Shaping a minibinder against a DUF7666 domain-containing protein

The target, a DUF7666 domain-containing protein from Actinomycetes: MASRFVAVHLHSQRVILAGGVVIDLTAIDLSDPVQWCEFHGVTVDGGIAYVYKAVNDAWTTDRGFDYSPGSKTVAPDWDAAPHCGNGLHFGATPGHSRVYMPDATKFVRVGVAVSGLVPLGGKCKAAAVVVAAVEVDRWANEVPQ

The starting design, an 84-residue minibinder: DSLVVEALISYFFREILNPNREPGVREMQALMTRSQIDSLKRLAEIISRDYGAPISFKEEYAYEGPSGEDWYNFTVELTLSKRQ

Backbone model:
């Protein structure tokens, strides 16, 4: 039996999913933090986006920022320009965040203001944590303290 | 990474992390360059290892782009077991 999914090859930037659903990437503005959150499935509640960071056993990253549970870290050198550096960097899921720290064994979830979130493609940056870090596992489930 | 790679990776994570996911194969297709395919394969290997979700690929040459780059009809399959 032939596949029930239709493969459509277009010169546009499109992704064809199971069931023939087409994602037209030219219709999405990923520089807009709201659209970035929707695209990546980031939970937004009350203007707060919940994003993730992979960390070492000391709750820090290579840049030395502290993400221990209960912390609300602030970037001292914030720059809203859409480039790497100058801010706290997060992934949309624990797995996304692990790409940038492959030896990480711990993850945290933080809340950041959507209005100040700067999309960087597969990651984002923010000036400050506004909802304190909590430990999560790689499935994004909270780990009891 | 390119927008197509980001879209595929985002879809992988959303399907993998879905607590109500149905078991089965998720087939995705996109037109991709060699560079995009290499990036996707590298990331997919990490995801597959970390979450126990097999990912397989098929590529078929499509055409040469205006700058001389090669484009491929690229198929990726993500296999999900029941979430227990």
């Amino acid at each position: 039996m032939a596949s029930r999914f239709v493969a459509v090859h277009l010169h546009s930037q499109r992704v064809i999913l199971a069931g023939g659903v087409v994602i037209d990437l030219t219709a999405i503005d990923l520089s807009d933090p709201v659209q970035w959150c929707e695209f990546h499935g980031v939970t937004v509640d009350g203007g707060i986006a919940y994003v993730y960071k992979a960390v070492n056993d000391a709750w820090t990253t290579d840049r030395g920022f502290d993400y221990s549970p209960g912390s609300k870290t602030v970037a001292p050198d914030w720059d809203a320009a859409p480039h790497c550096g100058n801010g706290l960097h997060f992934g949309a899921t624990p797995g996304h965040s692990r790409v940038y720290m492959p030896d990480a064994t711990k993850f945290v979830r933080v809340g950041v203001a959507v209005s100040g979130l700067v999309p960087l493609g597969g990651k984002c940056k923010a000036a400050a944590v506004v909802v304190a870090a909590v430990e999560v596992d790689r499935w994004a489930n909270e780990v009891p303290q | 990474d390119s927008l197509v790679v980001e879209a595929l990776i985002s879809y992988f994570f959303r399907e993998i992390l879905n607590p109500n996911r149905e078991p089965g194969v998720r087939e995705m297709q996109a037109l991709m360059t060699r560079s995009q395919i290499d990036s996707l394969k590298r990331l997919a290997e990490i995801i597959s290892r970390d979450y126990g979700a097999p990912i397989s690929f098929k590529e078929e040459y499509a055409y040469e782009g205006p700058s001389g780059e090669d484009w491929y009809n690229f198929t990726v399959e993500l296999t999900l077991s029941k979430r227990q």

The binder's first helix runs from target Leu25 and Leu30, past Phe39 and His40, to Thr93 and Trp139. Its first strand pairs with the target backbone at Ile16 and Ala18, and its second helix meets target Arg98, Val99, Arg138 and Trp139. All structures and binding outcomes here are computed, and none is measured.

Each mutant is built on, and compared with, the best design so far, called the reference. Changed residues always belong to the binder.

1. Phe13→Glu + Glu27→Gln replaces a ring lying against target Thr93, Gly95 and His96, and a residue paired with target Ala18. The prediction is that binding stays about the same, so the reference stands. Glu13 still touches target Thr93 and hydrogen-bonds to His96, perhaps making up for the ring. Gln27 keeps the backbone pairing.

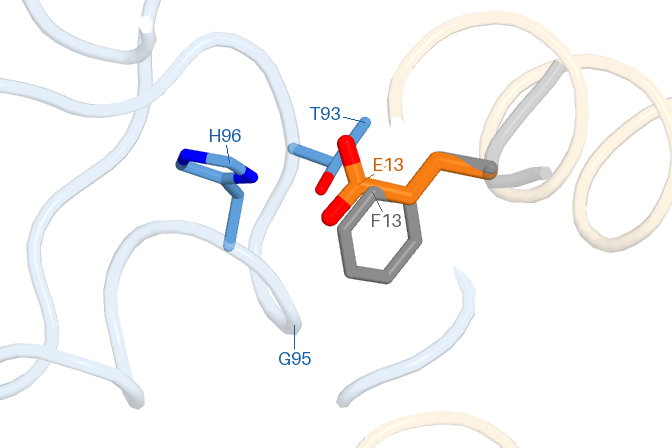
Phe13→Glu beside target Thr93, Gly95 and His96, with the old side chain gray, the new one orange and target residues blue. These views use one predicted model apiece and draw its polar contacts as dashes; only those that persist from model to model count as bonds in the text.

2. Glu6→Phe + Ile16→Tyr + Met28→Leu + Asp50→Trp alters contacts with target Gly121 and Gly122, Trp139, the paired strand, and Arg98, respectively. This variant is predicted to be a far weaker binder than the reference. It cannot be placed reliably on the target, so contacts offer no explanation, though added bulk and removal of the Asp50 salt bridge are plausible causes.

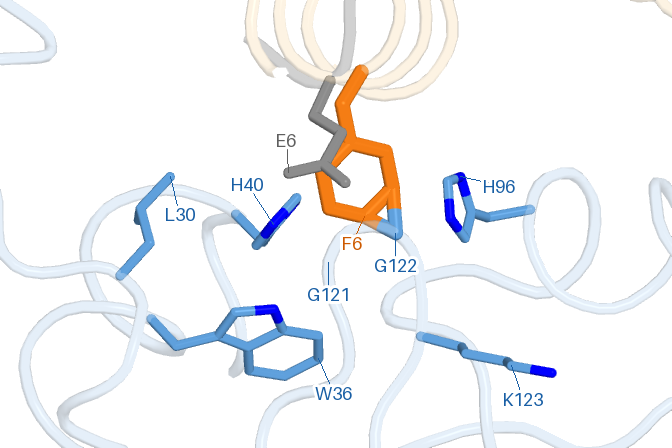
Glu6→Phe near target His40, Gly121 and Gly122.

3. Leu8→Asp + Asn73→Trp changes a leucine resting on target Val15 and a residue with no lasting contact. In the model, it seems to bind far less strongly, and its position is uncertain. Burying a charge against valine would be costly, but the tryptophan may also contribute.

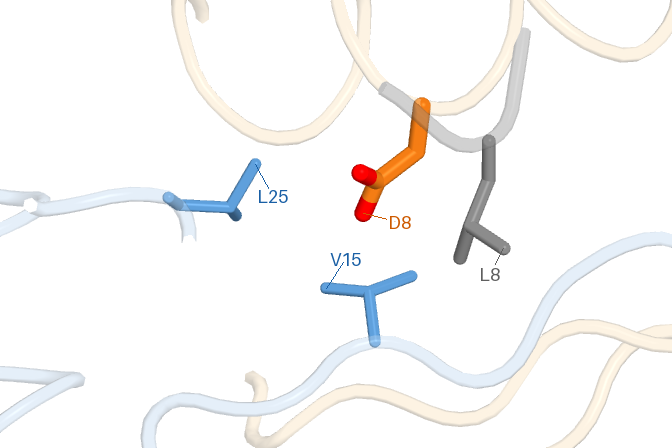
Leu8→Asp near target Val15 and Leu25.

4. Asp1→Glu + Glu6→Gln + Gln29→Lys + Leu31→Val changes the free first residue, the contact with target Gly121 and Gly122, the partner of target Ile16, and a residue grazing target Leu10 and His11. In the computational screen, the set is predicted to strengthen binding, and it becomes the reference. Glu1 now hydrogen-bonds to the target Gly122 backbone and Gln6 to target His40, while Val31 rests on target His11 and Lys29 keeps the pairing. The new contacts may help, but no change is isolated.

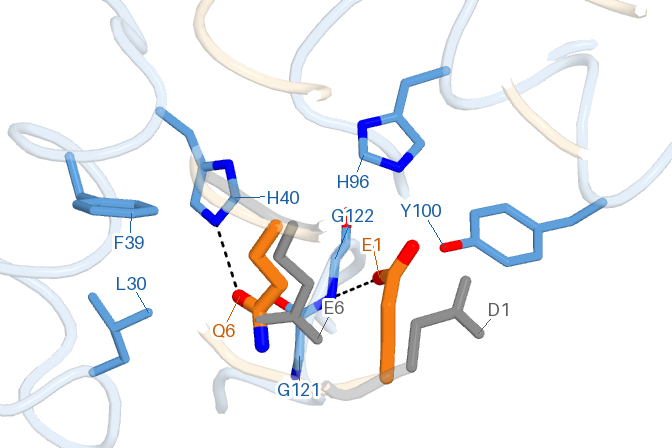
Glu6→Gln + Asp1→Glu near target His40, Gly121 and Gly122.

5. Leu3→Ile + Ile16→Leu + Ile46→Tyr + Arg83→Ala alters packing on target Leu25 and Leu30, faint contacts with Trp139 and Val99, and a firmer one with Trp139. Introduce these and you get little shift in predicted binding. Ile3 adds target Ile28 and Tyr46 settles on target Val99, possibly offsetting the contact Ala83 loses.

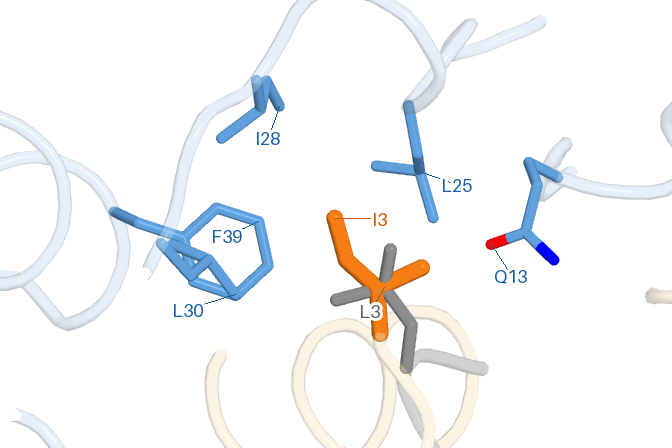
Leu3→Ile near target Leu25, Ile28 and Leu30.

6. Gln6→Thr + Ile16→Val + Tyr51→Leu + Asn73→Leu includes a tyrosine that hydrogen-bonds to the target backbone at Gly95 and Arg138 and lies against Trp139. Gln6 bonds to target His40, Ile16 grazes target Trp139, and Asn73 has no stable partner. Introducing these is expected to lower binding sharply. Leu51 still touches target Arg138 and Trp139, but positions 6 and 51 both lose their hydrogen bonds, a likely cost.

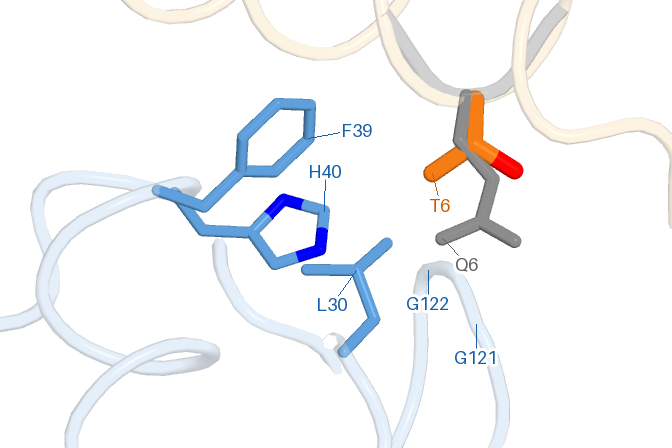
Gln6→Thr near target His40 and Gly121.

7. Leu3→Ile + Tyr51→Leu changes the contact with target Leu25 and Leu30, along with the same tyrosine. The prediction is that the pair makes binding far worse. Ile3 keeps both partners and is tolerated in mutant 5, so suspicion falls on Leu51, which has no hydroxyl to offer the target backbone.

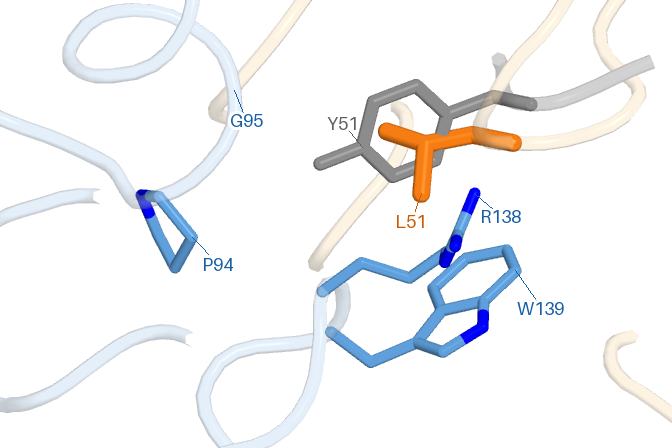
Tyr51→Leu near target Gly95, Arg138 and Trp139.

8. Leu3→Phe + Tyr51→Ile puts other side chains at those two contacts. This variant is modelled as a far weaker binder, with no dependable placement. Isoleucine also lacks tyrosine's ring and hydroxyl, although the bulkier Phe3 could share the blame.

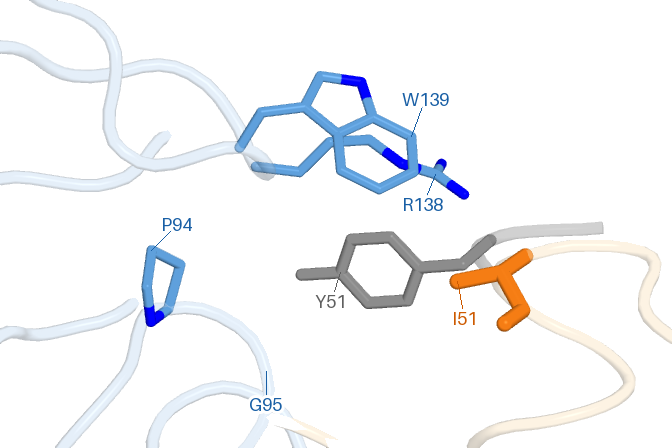
Tyr51→Ile near target Gly95, Arg138 and Trp139.

9. Gln6→Leu + Met28→Leu + Val31→Glu + Ile46→Gln changes residues touching target His40, Leu17, His11 and, lightly, Val99. In the model, it seems to bind about as strongly as the reference. Leu6 trades its hydrogen bond for packing on target Phe39, Leu28 keeps its partner, Glu31 leaves target His11, and Gln46 meets target Val99. Gains and losses may cancel.

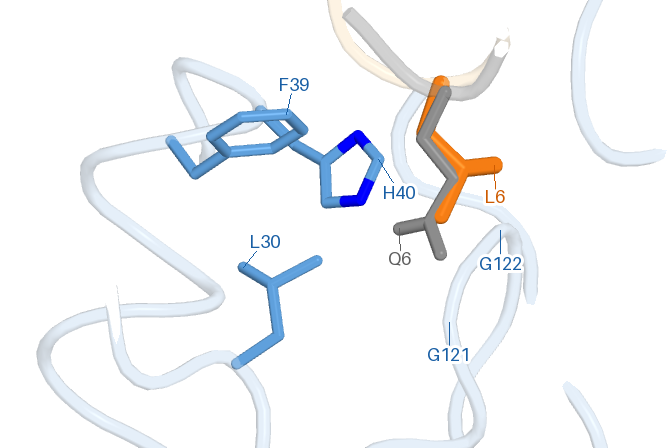
Gln6→Leu near target Phe39, His40 and Gly121.

10. Leu17→Ile + Asp50→Asn changes a leucine against target Thr93 and Trp139 and the acid paired with target Arg98. The screen predicts greatly weakened binding. Ile17 keeps both partners, while Asn50 touches target Arg98 without a salt bridge. The missing charge is a likely cause, though isoleucine's branching may also matter.

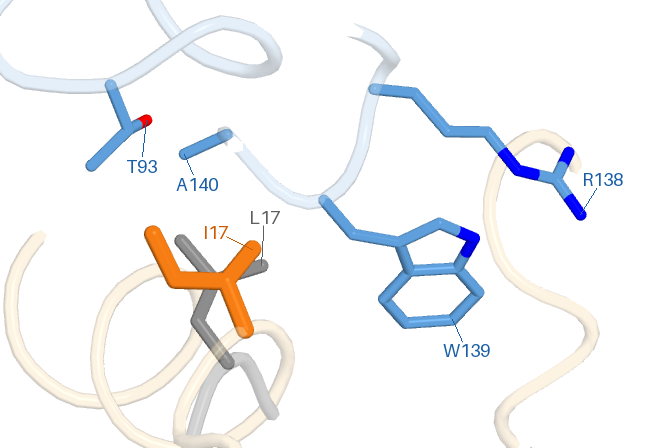
Leu17→Ile near target Thr93 and Trp139.

11. Tyr11→Ser + Phe13→Gly replaces one ring on target Leu17 and another on target Thr93, Gly95 and His96. Make these changes and you get a decline in predicted binding. Ser11 keeps its partner, but Gly13 loses all three. Unlike the earlier glutamate, glycine offers no substitute contact, and it may loosen the helix.

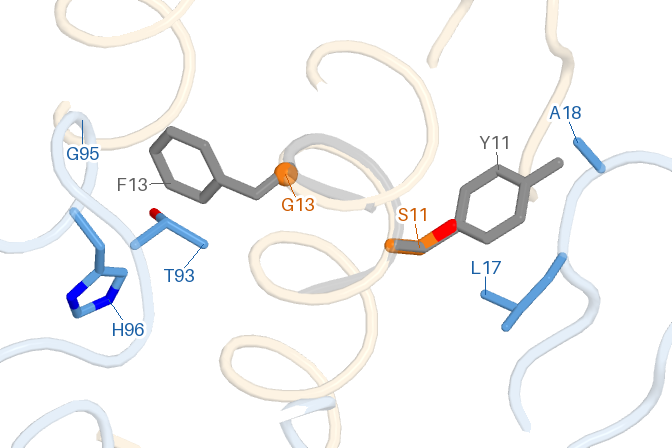
Phe13→Gly + Tyr11→Ser near target Leu17, Thr93 and His96.

12. Gln36→Glu + Leu43→Gln changes a residue with no lasting contact and a leucine on target Val99. Introducing them is expected to raise binding, and this mutant becomes the reference. Gln43 stays on target Val99 and adds a hydrogen bond to His96, while binder Ile9 and Ile46 gain packing on this patch. Glutamine plausibly suits a partly polar surface, though an indirect effect of Glu36 remains possible.

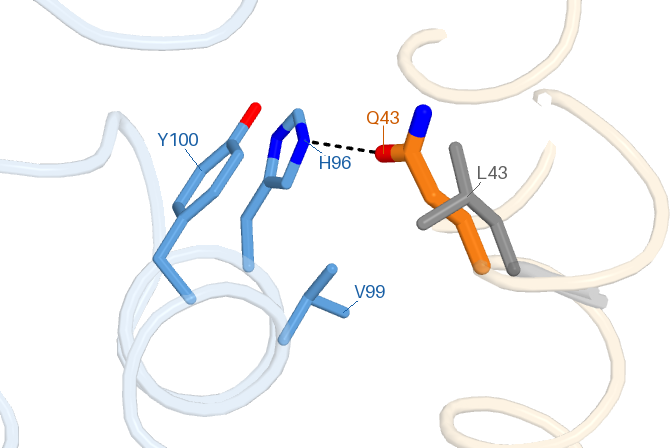
Leu43→Gln near target His96, Val99 and Tyr100.

13. Gln6→Met + Ala7→Ser + Arg14→Glu + Ile47→Thr alters contacts with target His40, Leu25, the Glu38 and Phe39 backbone, and Val99, respectively. The prediction is far worse binding. Met6 and Ser7 still pack against the target, but Glu14 and Thr47 disengage. Glutamate cannot donate arginine's hydrogen bonds, which may explain part of the drop.

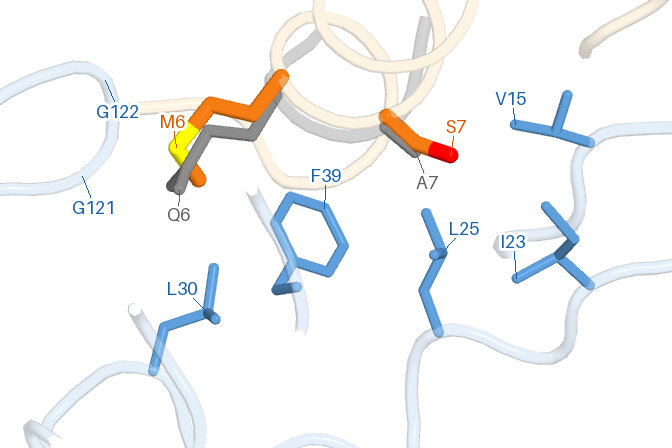
Gln6→Met + Ala7→Ser near target Leu25, Leu30 and Phe39.

14. Gln6→Glu + Tyr11→Leu + Gln43→Arg + Ala53→Val changes the partners of target His40, Leu17 and His96, plus a loop residue with no stable contact. This variant is computed to be a weaker binder. Leu11 moves to target Val15 and Ile23, and positions 6 and 43 lose their hydrogen bonds to the histidines, which probably contributes.

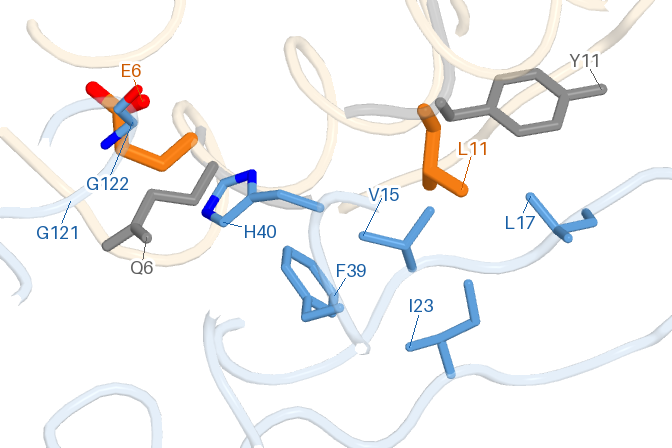
Gln6→Glu + Tyr11→Leu near target Val15, Leu17, Ile23 and His40.

15. Asp50→Tyr + Tyr51→Asp swaps the acid paired with target Arg98 and the tyrosine bonded to target Gly95 and Arg138. In the model, it seems to bind far less strongly. Tyr50 forms no salt bridge, and Asp51 hardly reaches the target. Each chemistry apparently needs its own position.

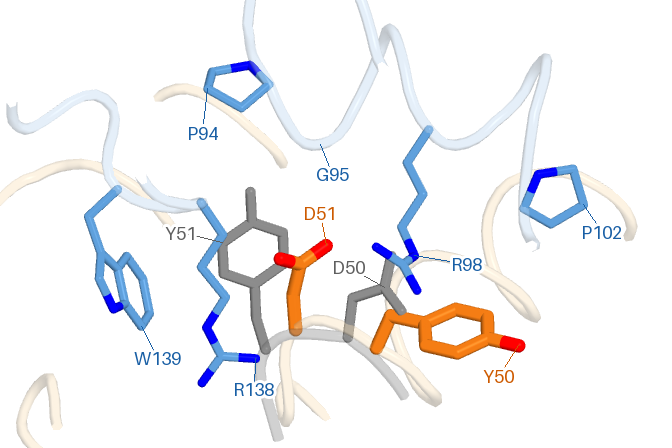
Asp50→Tyr + Tyr51→Asp near target Gly95, Arg98 and Arg138.

16. Val4→Ile + Leu17→Ala + Arg21→Trp + Arg83→Ser changes a contact with target Leu25 and three residues around target Trp139. The screen predicts much weaker binding. The binder shifts, and although Trp21 lies against target Trp139, Ala17 and Ser83 lose it. The new ring apparently cannot make up for the lost packing.

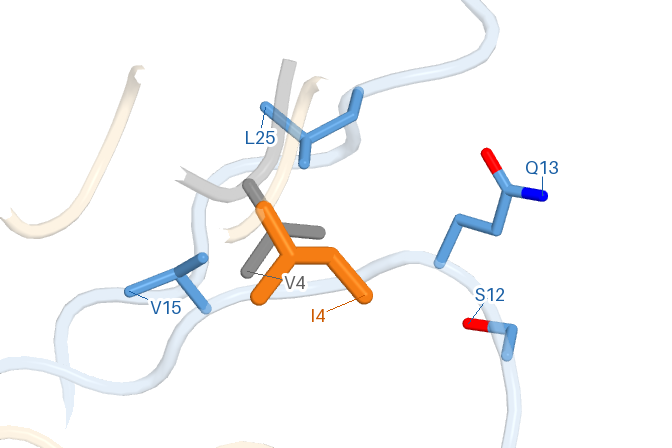
Val4→Ile near target Val15 and Leu25.

17. Glu1→Asn + Leu17→Ala changes the residue bonded to target Gly122 and the leucine on target Thr93 and Trp139. Introduce both and you get a steep decline in predicted binding. Asn1 loses its bond, and Ala17 only brushes its partners. Alanine looks too short here, though both mutants carrying it also lose the bonds to target Gly122 and, from Gln6, to target His40.

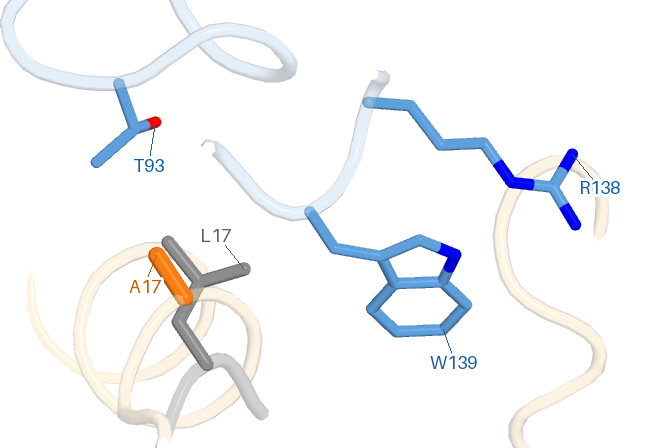
Leu17→Ala near target Thr93 and Trp139.

18. Ala30→Trp + Ile47→Val + Asp50→Leu + Tyr51→Glu changes a faint contact with target Arg14 and Val15, and the partners of target Val99, Arg98 and Arg138. Introducing these is expected to lower binding greatly. The binder shifts, Trp30 gains packing, and Glu51 forms a salt bridge with target Arg138. These gains seem too small to repay the lost tyrosine bonds, Asp50 salt bridge and Ile47 packing.

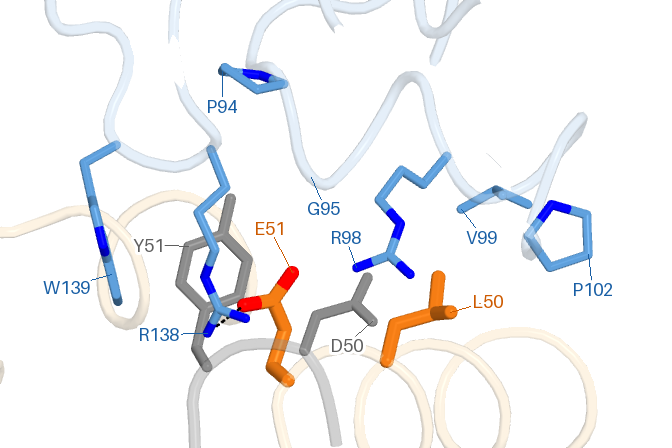
Tyr51→Glu + Asp50→Leu near target Arg98, Pro102 and Arg138.

19. Gln6→Glu + Tyr11→Glu + Gln43→Arg + Tyr63→Arg changes the partners of target His40, Leu17, His96 and Val8. The prediction is worse binding. The binder shifts, Glu11 moves to target Ile23, and Arg63 disengages. Losing both histidine bonds and the pairing with target Ala18 may account for the decline.

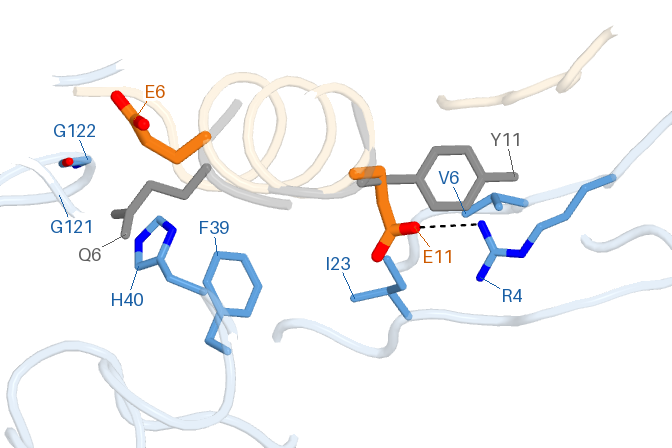
Gln6→Glu + Tyr11→Glu near target Ile23, Phe39 and His40.

The best design is mutant 12, carrying Asp1→Glu + Glu6→Gln + Gln29→Lys + Leu31→Val + Gln36→Glu + Leu43→Gln. It is predicted to bind far better than the start, with a confidently modelled interface.

Its sequence: ESLVVQALISYFFREILNPNREPGVREMKAVMTRSEIDSLKRQAEIISRDYGAPISFKEEYAYEGPSGEDWYNFTVELTLSKRQ

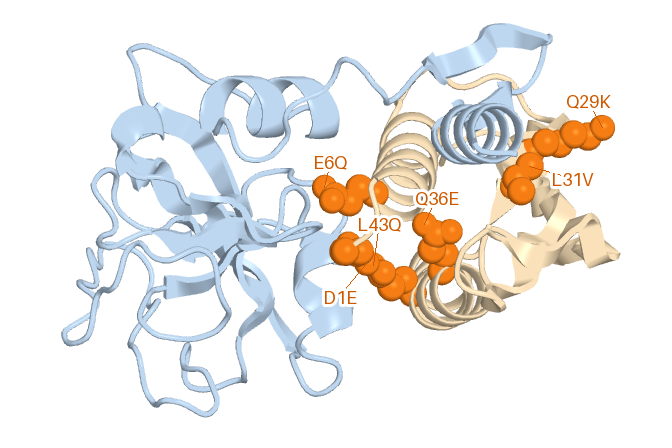
The final complex, with the target pale blue, the binder pale orange and side chains that differ from the start as orange spheres.

On the binder's second helix, the predictions favor an acid at position 50 for target Arg98, and tyrosine at 51 to combine packing with hydrogen bonds to target Gly95 and Arg138. On the first helix, they favor leucine at 17 against target Thr93 and Trp139, arginine at 14 for the target Glu38 and Phe39 backbone, and nonpolar residues at 3, 4, 7 and 8 over target Val15, Leu25 and Leu30. Binder positions 27 and 29 pair through their backbones and tolerate other polar side chains.

Glutamines at binder positions 6 and 43 appear to suit target His40 and His96, and glutamate at 1 reaches target Gly122. Leucine at 6 and glutamate at 13 are also tolerated. The predictions disfavor designs that remove the charge at 50, replace Tyr51, strip the side chain at 13 or 17, or put an acid at 8 or 14. Because these changes all come in combinations, each preference remains an inference.